The target was a bacterial JAB domain-containing protein.

Target sequence: MQIVLPEKIVQKLIKALQRAGSKEIGGILMGEHISDGVYRVKDITIQRQSGTVISFLRLPVAIFNPLQNFFRKTGYDFTRFNYLGEWHSHPSFTLEPSSTDCRTMWEIVEDPSVGANFAVLMIVRLDTMQQLEGTINVFLPSYKTFKGILSQEKP

Starting binder sequence: MRSNGFLNLELFFRMVKYVVENSDDEDEYDEAIETMQQLAEKNPMSEKAEKLYEEVLKLYREKK

Co-folded model of the target and the binder:
């Protein structure tokens, strides 16, 4: 599975990570199904806390408004444009998900009321050259997970 | 597993239900309902999503 970051999203992440410094930030990923196994990130949210979980019981009203705006901008085509998963930063830490990260993502995909076939966790940081680096972990029902490919679109 | 949707309409309609039940801001729950109606018009719905759609509309009409 390949997750593609447009340059606009890459620059948005770099700026947010530079501003956050050593603080962990994160949000949701909203994107487009391009072809089998290929998804492009179209928009993200950015907030101070990591490990944001979308579930029926935990979704705050503030996250609802970004989702509504995304659906409006994408013509309400829910089968093509939708939620992909979560992202957060590991400033100066490994890009591997923690046990808490994994548990959070499985709560999303194991919840039958969510109805997701999979969810993506993107973990990012800035390297020593202030360039974005990251990992993709894909979570599936029945507690399955595998690494995806993170691709940055070139300017 | 052939679905291209990561979240289903049922989940989003549950979010709309929450907004209708818990918001005192008429603009907020009116907008949530409008979004729900646009999604329902433009996308296929499961039987569960259709049932929840009608439930949410009933709650909205009672609140208005």
């Amino acid at each position: 599975m390949q997750i593609v970051l447009p340059e606009k999203i890459v620059q948005k992440l770099i700026k947010a990570l530079q501003r956050a410094g050593s603080k962990e930030i994160g949000g949701i990923l909203m994107g487009e199904h391009i072809s089998d196994g290929v998804y492009r990130v179209k928009d993200i949210t950015i907030q101070r806390q990591s490990g944001t979980v979308i579930s029926f019981l935990r979704l705050p009203v503030a996250i609802f408004n970004p989702l509504q705006n995304f659906f409006r901008k994408t013509g309400y085509d829910f089968t093509r444009f939708n939620y992909l998963g979560e992202w957060h930063s590991h400033p100066s830490f490994t890009l591997e998900p923690s046990s808490t990260d994994c548990r959070t993502m499985w709560e999303i995909v194991e919840d039958p009321s969510v109805g997701a076939n999979f969810a993506v966790l993107m973990i990012v940081r800035l390297d020593t050259m202030q360039q974005l680096e990251g990992t993709i972990n894909v979570f599936l029902p029945s507690y399955k997970t595998f690494k995806g490919i993170l691709s940055q679109e070139k300017p | 597993m052939r679905s291209n949707g990561f979240l289903n309409l049922e989940l989003f309609f549950r979010m709309v239900k929450y907004v209708v039940e818990n918001s005192d801001d008429e603009d907020e729950y009116d907008e949530a309902i409008e979004t729900m109606q646009q999604l329902a018009e433009k996308n296929p719905m499961s039987e569960k999503a259709e049932k929840l759609y009608e439930e949410v509309l009933k709650l909205y009409r009672e609140k208005k």

All structures and outcomes below were computed; none was measured in an assay.

## Variant 1

The starting binder, the initial reference, received L11G, R14M and Q38R. In its first helix, L11 had packed against target F56 and V114, and R14 had grazed target S113; in its second, Q38 had rested on target Y76. The mutations left a binder predicted to be about equally good, and the reference was kept. G11 made only marginal contact, while M14 and R38 kept their predecessors' partners. New backbone hydrogen bonds from the binder's N-terminal loop to target G115 and N117 may have offset the missing leucine.

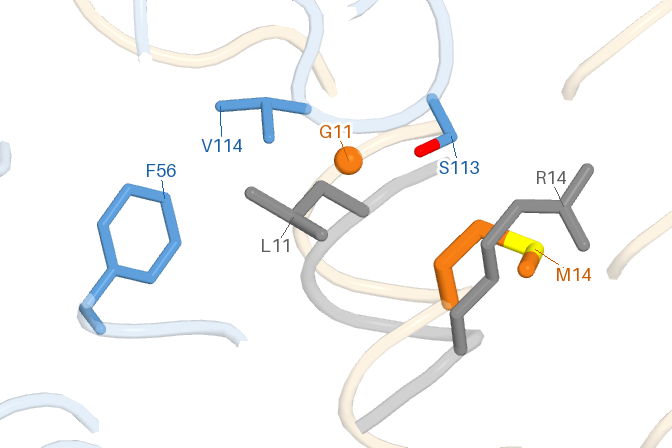
L11G and R14M near target F56, S113 and V114, with old side chains in gray, new ones in orange and target residues in blue. Only one of the repeated predictions is pictured each time, with dashes for its possible hydrogen bonds; the text follows the consensus of the predictions, so the two can differ.

## Variant 2

L9Y, R14D and E28D were combined. Binder L9 had packed against target F78, R14 had brushed target S113, and E28 had no stable partner. Against the reference, this variant was predicted to bind more weakly. Y9 still met F78, and neither aspartate engaged the target. These small contact changes did not explain the decline.

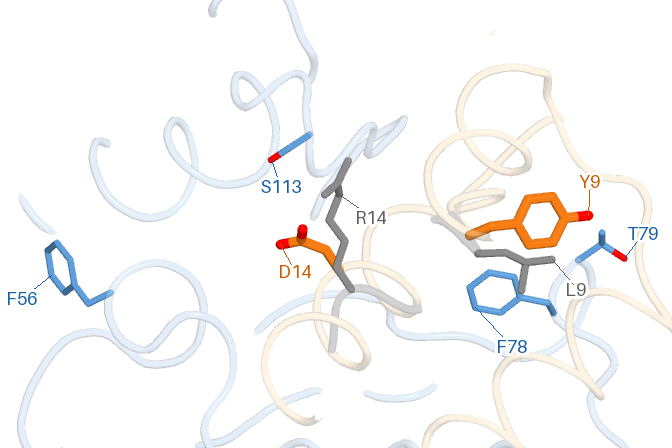
L9Y and R14D with target F56, F78, T79 and S113.

## Variant 3

A32M and K42V altered the second helix, where binder A32 had lain against target F64 and K42 against target Y76. The model gave reason to expect much weaker binding. No reliable complex was obtained. Methionine may have been too large for the space alanine occupied, although the mutations were not tested separately.

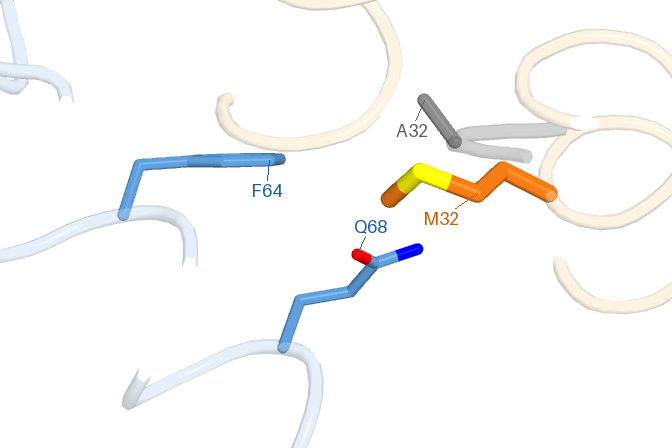
A32M beside target F64 and Q68.

## Variant 4

L9Y was paired with E28A, replacing the binder leucine on target F78 and a glutamate with no lasting contact. Predicted affinity decreased relative to the reference. Y9 stayed on F78, A28 remained unengaged, and binder L7 and F12 added contacts with target A116 and L67, respectively. As the mutation shared with variant 2, L9Y was the likelier cause, perhaps because a rigid, hydroxyl-bearing ring fitted less well than leucine.

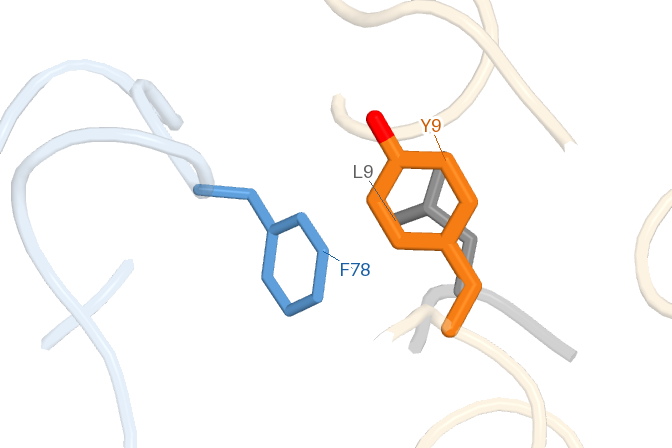
L9Y beside target F78.

## Variant 5

L11I and N43H were introduced. Binder L11 had contacted target F56 and V114; N43, in the loop after the second helix, had packed on target F78 and hydrogen-bonded to the backbone of target Y76 and F78. The predicted consequence was greatly weakened binding. I11 kept both partners. H43 lay against target D77 and F78 but retained only the bond to Y76. Histidine may have matched this backbone less well than an amide, or β-branched isoleucine may have suited the helix poorly.

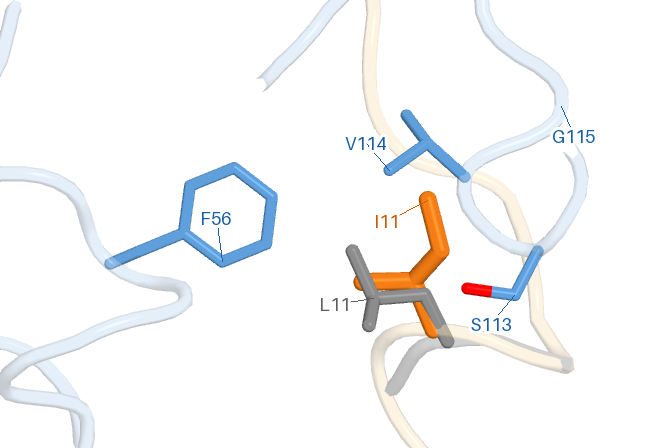
L11I with target F56, S113, V114 and G115.

## Variant 6

This variant carried L7A, Q38S and L39F. Binder L7 had packed against target Y83, with a backbone hydrogen bond to target N82. Q38 had touched target Y76, and L39 had sat among target F71, Y76 and F78. As a result of the mutations, much of the predicted affinity was lost, and the binder could not be placed with confidence. Reduced packing at position 7 and crowding at position 39 were both plausible causes.

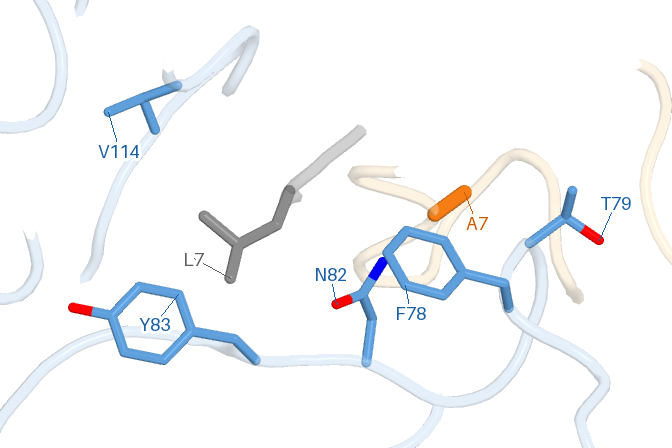
L7A overlaid on the reference pose, with target F78, T79, N82, Y83 and V114.

## Variant 7

F6L and N43I changed two binder loops. F6 had packed against target Y39, N82 and L84, while N43 had bonded to the backbone of target Y76 and F78. The pair left a far weaker binder in the prediction, with no dependable pose. Isoleucine cannot form side-chain hydrogen bonds, so the result was consistent with a need for asparagine at position 43, though F6L could also have contributed.

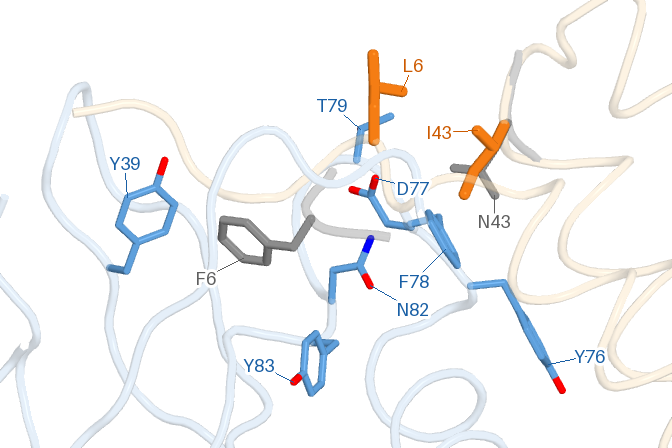
F6L and N43I overlaid on the reference pose, near target Y39, Y76, F78, N82 and Y83.

## Variant 8

L11Y and K42P replaced the binder leucine on target F56 and V114 and the lysine on target Y76. Variant and reference were predicted to bind about equally, so the reference stood. Y11 packed against target L57, S113 and V114 and hydrogen-bonded to target R58 and the L57 backbone; binder L7 also reached L57. P42 scarcely met Y76, and binder N43 lost its bond to the target F78 backbone. Gains and losses may have cancelled.

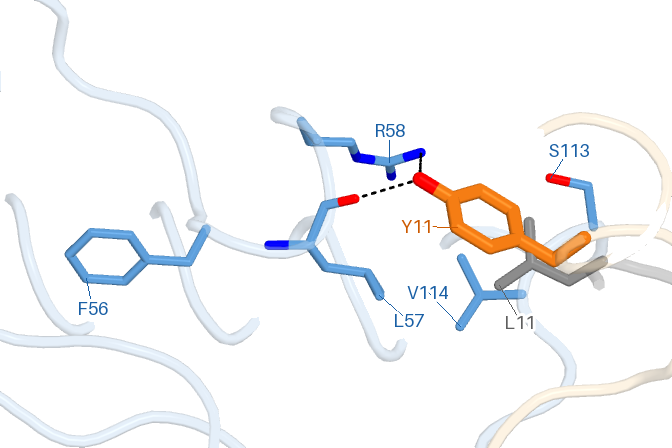
L11Y with target F56, L57, R58, S113 and V114.

## Variant 9

L9Y, M15R and L39V changed three hydrophobic binder residues. L9 had contacted target F78; M15, target L59, F64 and L67; and L39, target F71, Y76 and F78. There was reason to expect far weaker binding, and no credible pose emerged. Placing a charge against a nonpolar patch at position 15 was probably costly, but the other two mutations could have shared the responsibility.

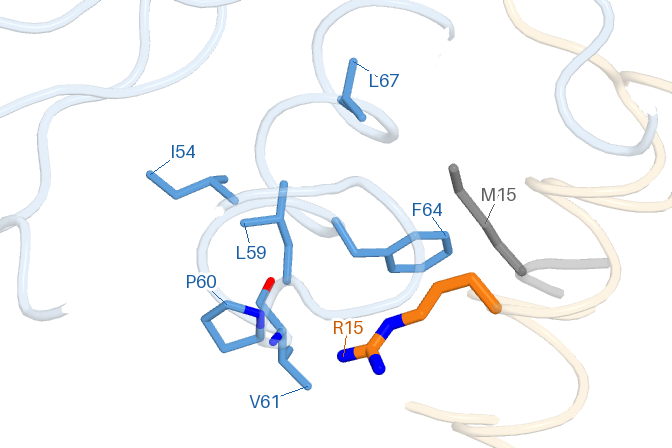
M15R overlaid on the reference pose, with target I54, L59, P60, V61, F64 and L67.

## Variant 10

N8Q was combined with Y18D. Binder N8, just before the first helix, had shared a backbone hydrogen bond with target V114, and Y18 had only skimmed target V61. Predicted affinity increased, and this variant became the reference, carrying both mutations forward. Q8 kept the bond and also packed against target G115. D18 had no persistent contact, and binder M15 lost touch with target L67. Glutamine's longer reach may have helped, but its effect was not isolated.

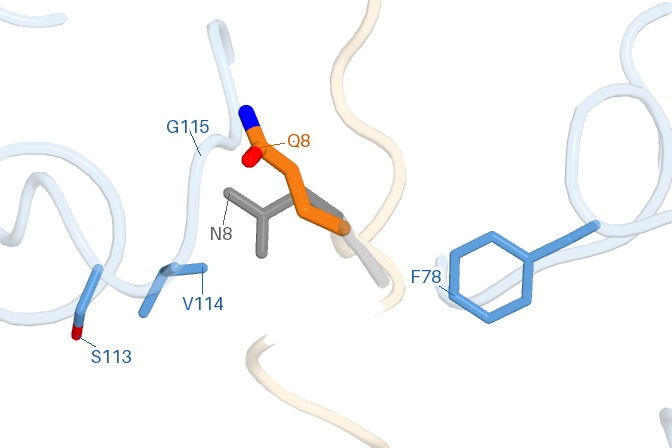
N8Q with target F78, S113, V114 and G115.

## Variant 11

F6A, L11A and Q38R were made next. In the reference, binder F6 had contacted target H33, Y39, T79, R80, N82 and L84. L11 had packed on target F56 and V114, and Q38 on target Y76. The computed consequence was strengthened binding, and all three mutations passed into the new reference.

A6 packed against target Y83, L84 and F118 and formed a backbone hydrogen bond with target N117. A11 met target G115, and R38 stayed on Y76. Binder L7 gained contact with target A116, and Q8 a backbone bond with G115. Smaller side chains may have let the binder's loop settle along target residues 115–118, an inference supported by similar bonds in variant 1, which had glycine at position 11.

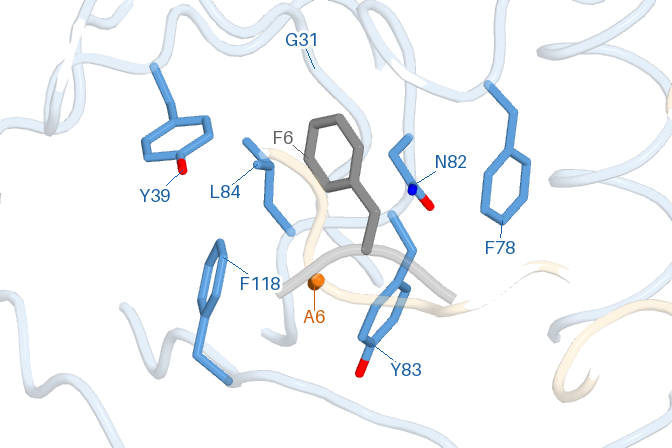
F6A with target G31, Y39, F78, N82, Y83, L84 and F118.

## Variant 12

M1S and R38K altered the binder's first residue, which had no stable partner, and the arginine on target Y76. Predicted affinity was neither appreciably gained nor lost, and neither mutation was retained. S1 remained free and K38 packed on Y76, suggesting that either long, basic side chain could lie along the ring.

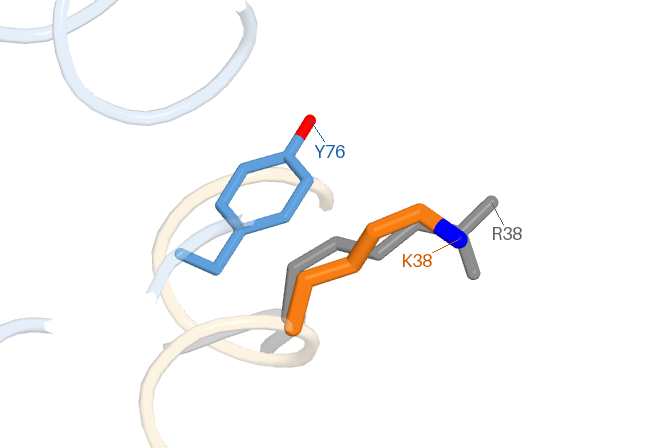
R38K beside target Y76.

## Variant 13

L7K, R14K and L39F were combined. Binder L7 had by now packed against target F56, Y83 and A116, with its backbone bonded to target N82. R14 had touched target S113 and bonded to its backbone, and L39 had contacted target F71, Y76 and F78. The mutations left a much weaker predicted binder, whose placement was uncertain. A charge in the nonpolar site at position 7 was one likely cause; L39F, shared with variant 6, was another.

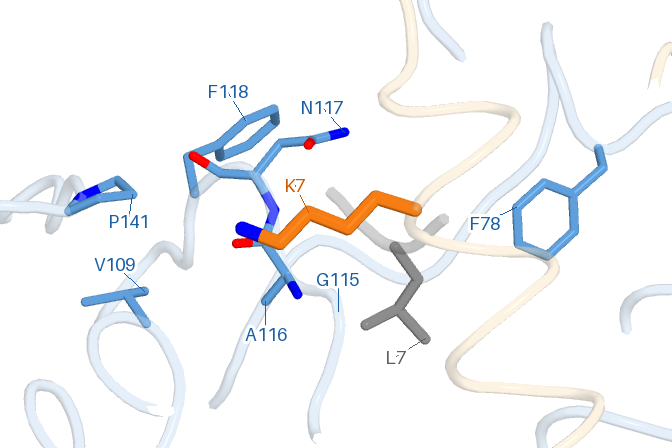
L7K overlaid on the reference pose, near target F78, G115, A116, N117 and F118.

## Variant 14

This variant carried M1L, A11F and R14Y. Binder M1 had been unengaged, A11 had rested on target G115, and R14 had bonded to the target S113 backbone. Compared with the reference, it was predicted to bind less tightly. L1 stayed free, F11 reached target F56 and V114, and Y14 made no lasting contact. Binder L7 lost target A116, and Q8 its backbone bond with G115. The larger residue at position 11 may have undone part of the loop arrangement of variant 11, compounding the loss of the R14 bond.

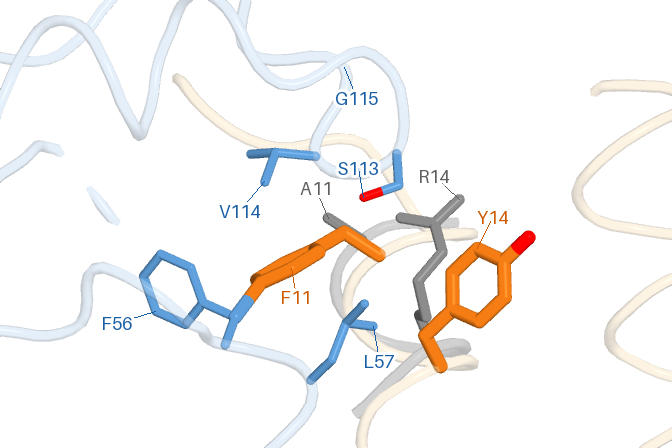
A11F and R14Y with target F56, L57, S113, V114 and G115.

## Variant 15

A6L, T35K and K42R were introduced. Binder A6 had packed against target Y83, L84 and F118, with a backbone bond to target N117. T35 had hydrogen-bonded to target Q68 and, like K42, touched target Y76. Much weaker binding was to be expected from the prediction, which gave no trustworthy pose. Leucine may have overfilled the site at position 6, as it may have in variant 7, or lysine may have disrupted the short polar contact with Q68.

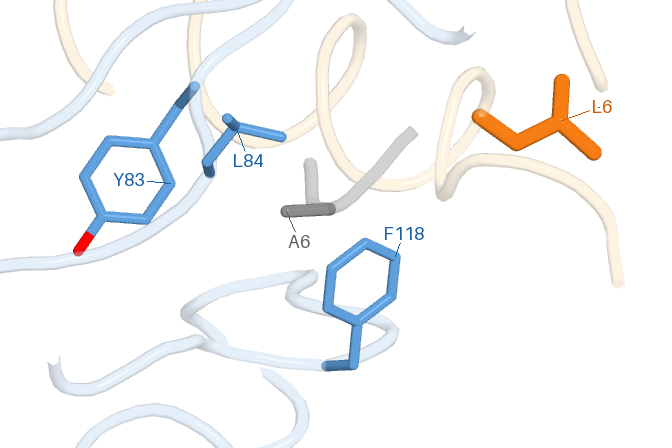
A6L overlaid on the reference pose, with target Y83, L84 and F118.

## Variant 16

L7E and R38F replaced the binder leucine among target F56, Y83 and A116 and the arginine on target Y76. Modelled affinity decreased sharply relative to the reference. F38 stayed on Y76, but the N-terminal loop rearranged. E7 touched only target G115; binder G5 lost its bond to target N117, and A6 lost target Y83 and L84. Binder M1 instead met target M1 and F146, and Q8 met target F78. The carboxylate probably could not occupy leucine's hydrophobic site.

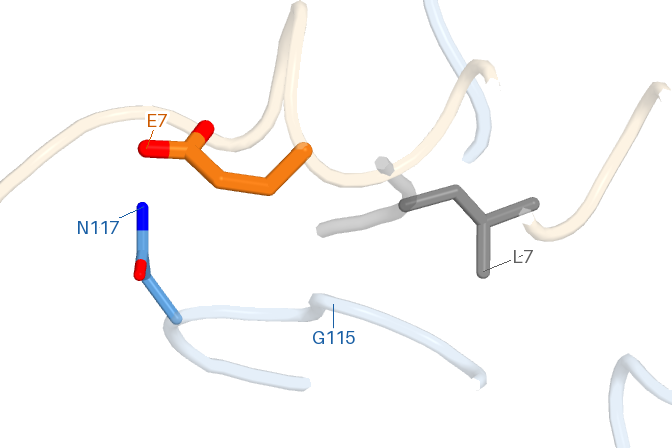
L7E with target G115 and N117, the reference binder overlaid on the variant's pose.

## Variant 17

E31A and L39V shortened two side chains of the second helix. Binder E31 had packed against target Q68, and L39 against target F71, Y76 and F78. The predicted consequence was weakened binding. A31 hardly reached Q68, and V39 kept Y76 and F78 but lost F71, while binder F12 gained contact with F78. Valine was probably too short to span all three rings, although E31A also removed packing.

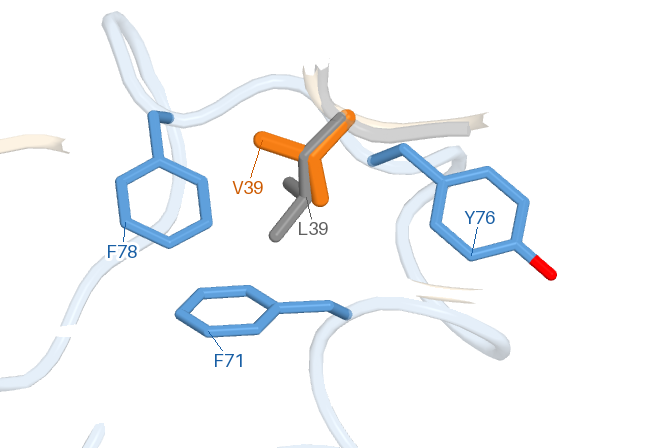
L39V with target F71, Y76 and F78.

## Variant 18

L7R was paired with F12L. Binder L7 had contacted target F56, Y83 and A116, and F12 had packed against target F64, L67 and F71. As a result, predicted affinity fell steeply, and no convincing complex was found. This matched the other charged substitutions at position 7, though losing the aromatic ring at position 12 may have added to the effect.

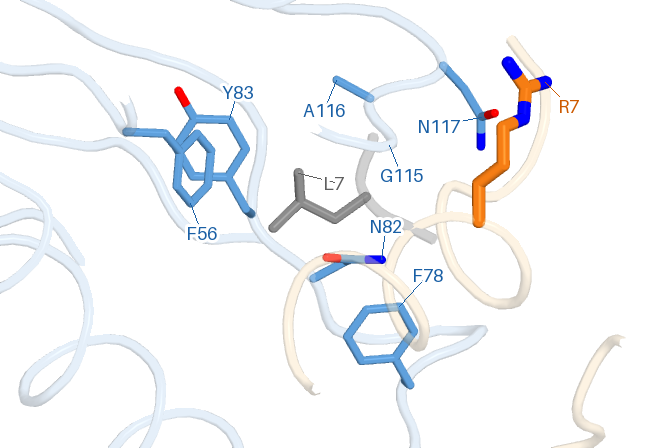
L7R overlaid on the reference pose, near target F56, F78, N82, Y83 and A116.

## Variant 19

M1S, A11S and S46D were combined. Binder M1 and S46 had no stable partners, and A11 had rested on target G115. The mutations left a binder predicted to be about as good as the reference, which was retained. S1 and D46 remained unengaged. S11 hydrogen-bonded to the backbone of target V114 and G115, while binder Q8 lost its backbone bond to G115, plausibly an even exchange.

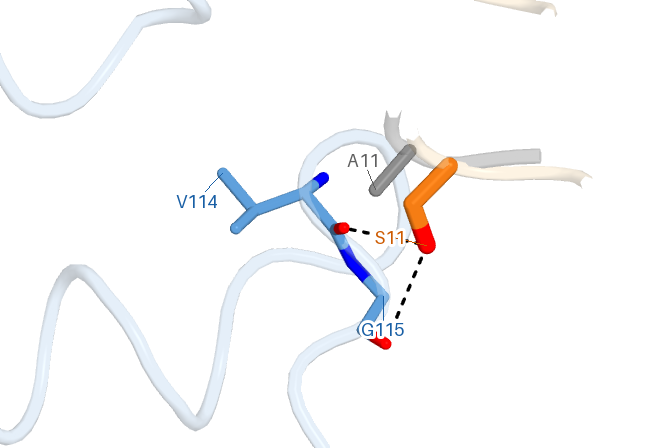
A11S with target V114 and G115.

## Final design and target preferences

The best design was variant 11, which carried F6A, N8Q, L11A, Y18D and Q38R. It was predicted to bind far better than the starting binder, with a confidently modelled interface.

Final binder sequence: MRSNGALQLEAFFRMVKDVVENSDDEDEYDEAIETMQRLAEKNPMSEKAEKLYEEVLKLYREKK

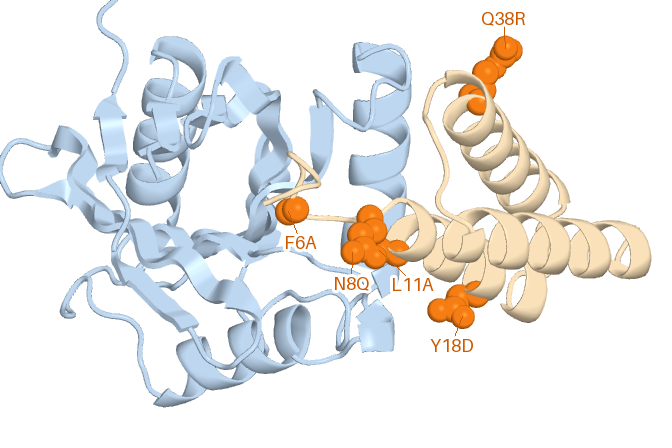
The final complex, with the target in pale blue, the binder in pale orange and side chains that differ from the start as orange spheres.

The predictions favored a binder that joined a closely fitted loop to a hydrophobic helical face; because mutations came in groups, single-position preferences remain inferences. In the loop, they favored backbone hydrogen bonds to target N82, G115 and N117, with a small alanine at binder position 6, leucine at 7 against target F56, Y83 and A116, and glutamine at 8. Position 11 was permissive, but alanine or serine suited the final arrangement, in which binder R14 bonded to the target S113 backbone.

On the helices, the favored design kept binder F12, M15, V16, V19 and a small A32 around target F64, leucine at 9 against target F78, and leucine at 39 among target F71, Y76 and F78. Binder T35 and N43 supplied hydrogen bonds to target Q68 and to the Y76 and F78 backbone, respectively. Arginine or lysine served at position 38, and the noncontacting positions 1 and 46 tolerated change.

The predictions argued against charge at binder positions 7 and 15, alanine at 7, leucine at 6, tyrosine at 9, larger residues at 32 and 35, a larger or smaller residue at 39, and replacement of N43.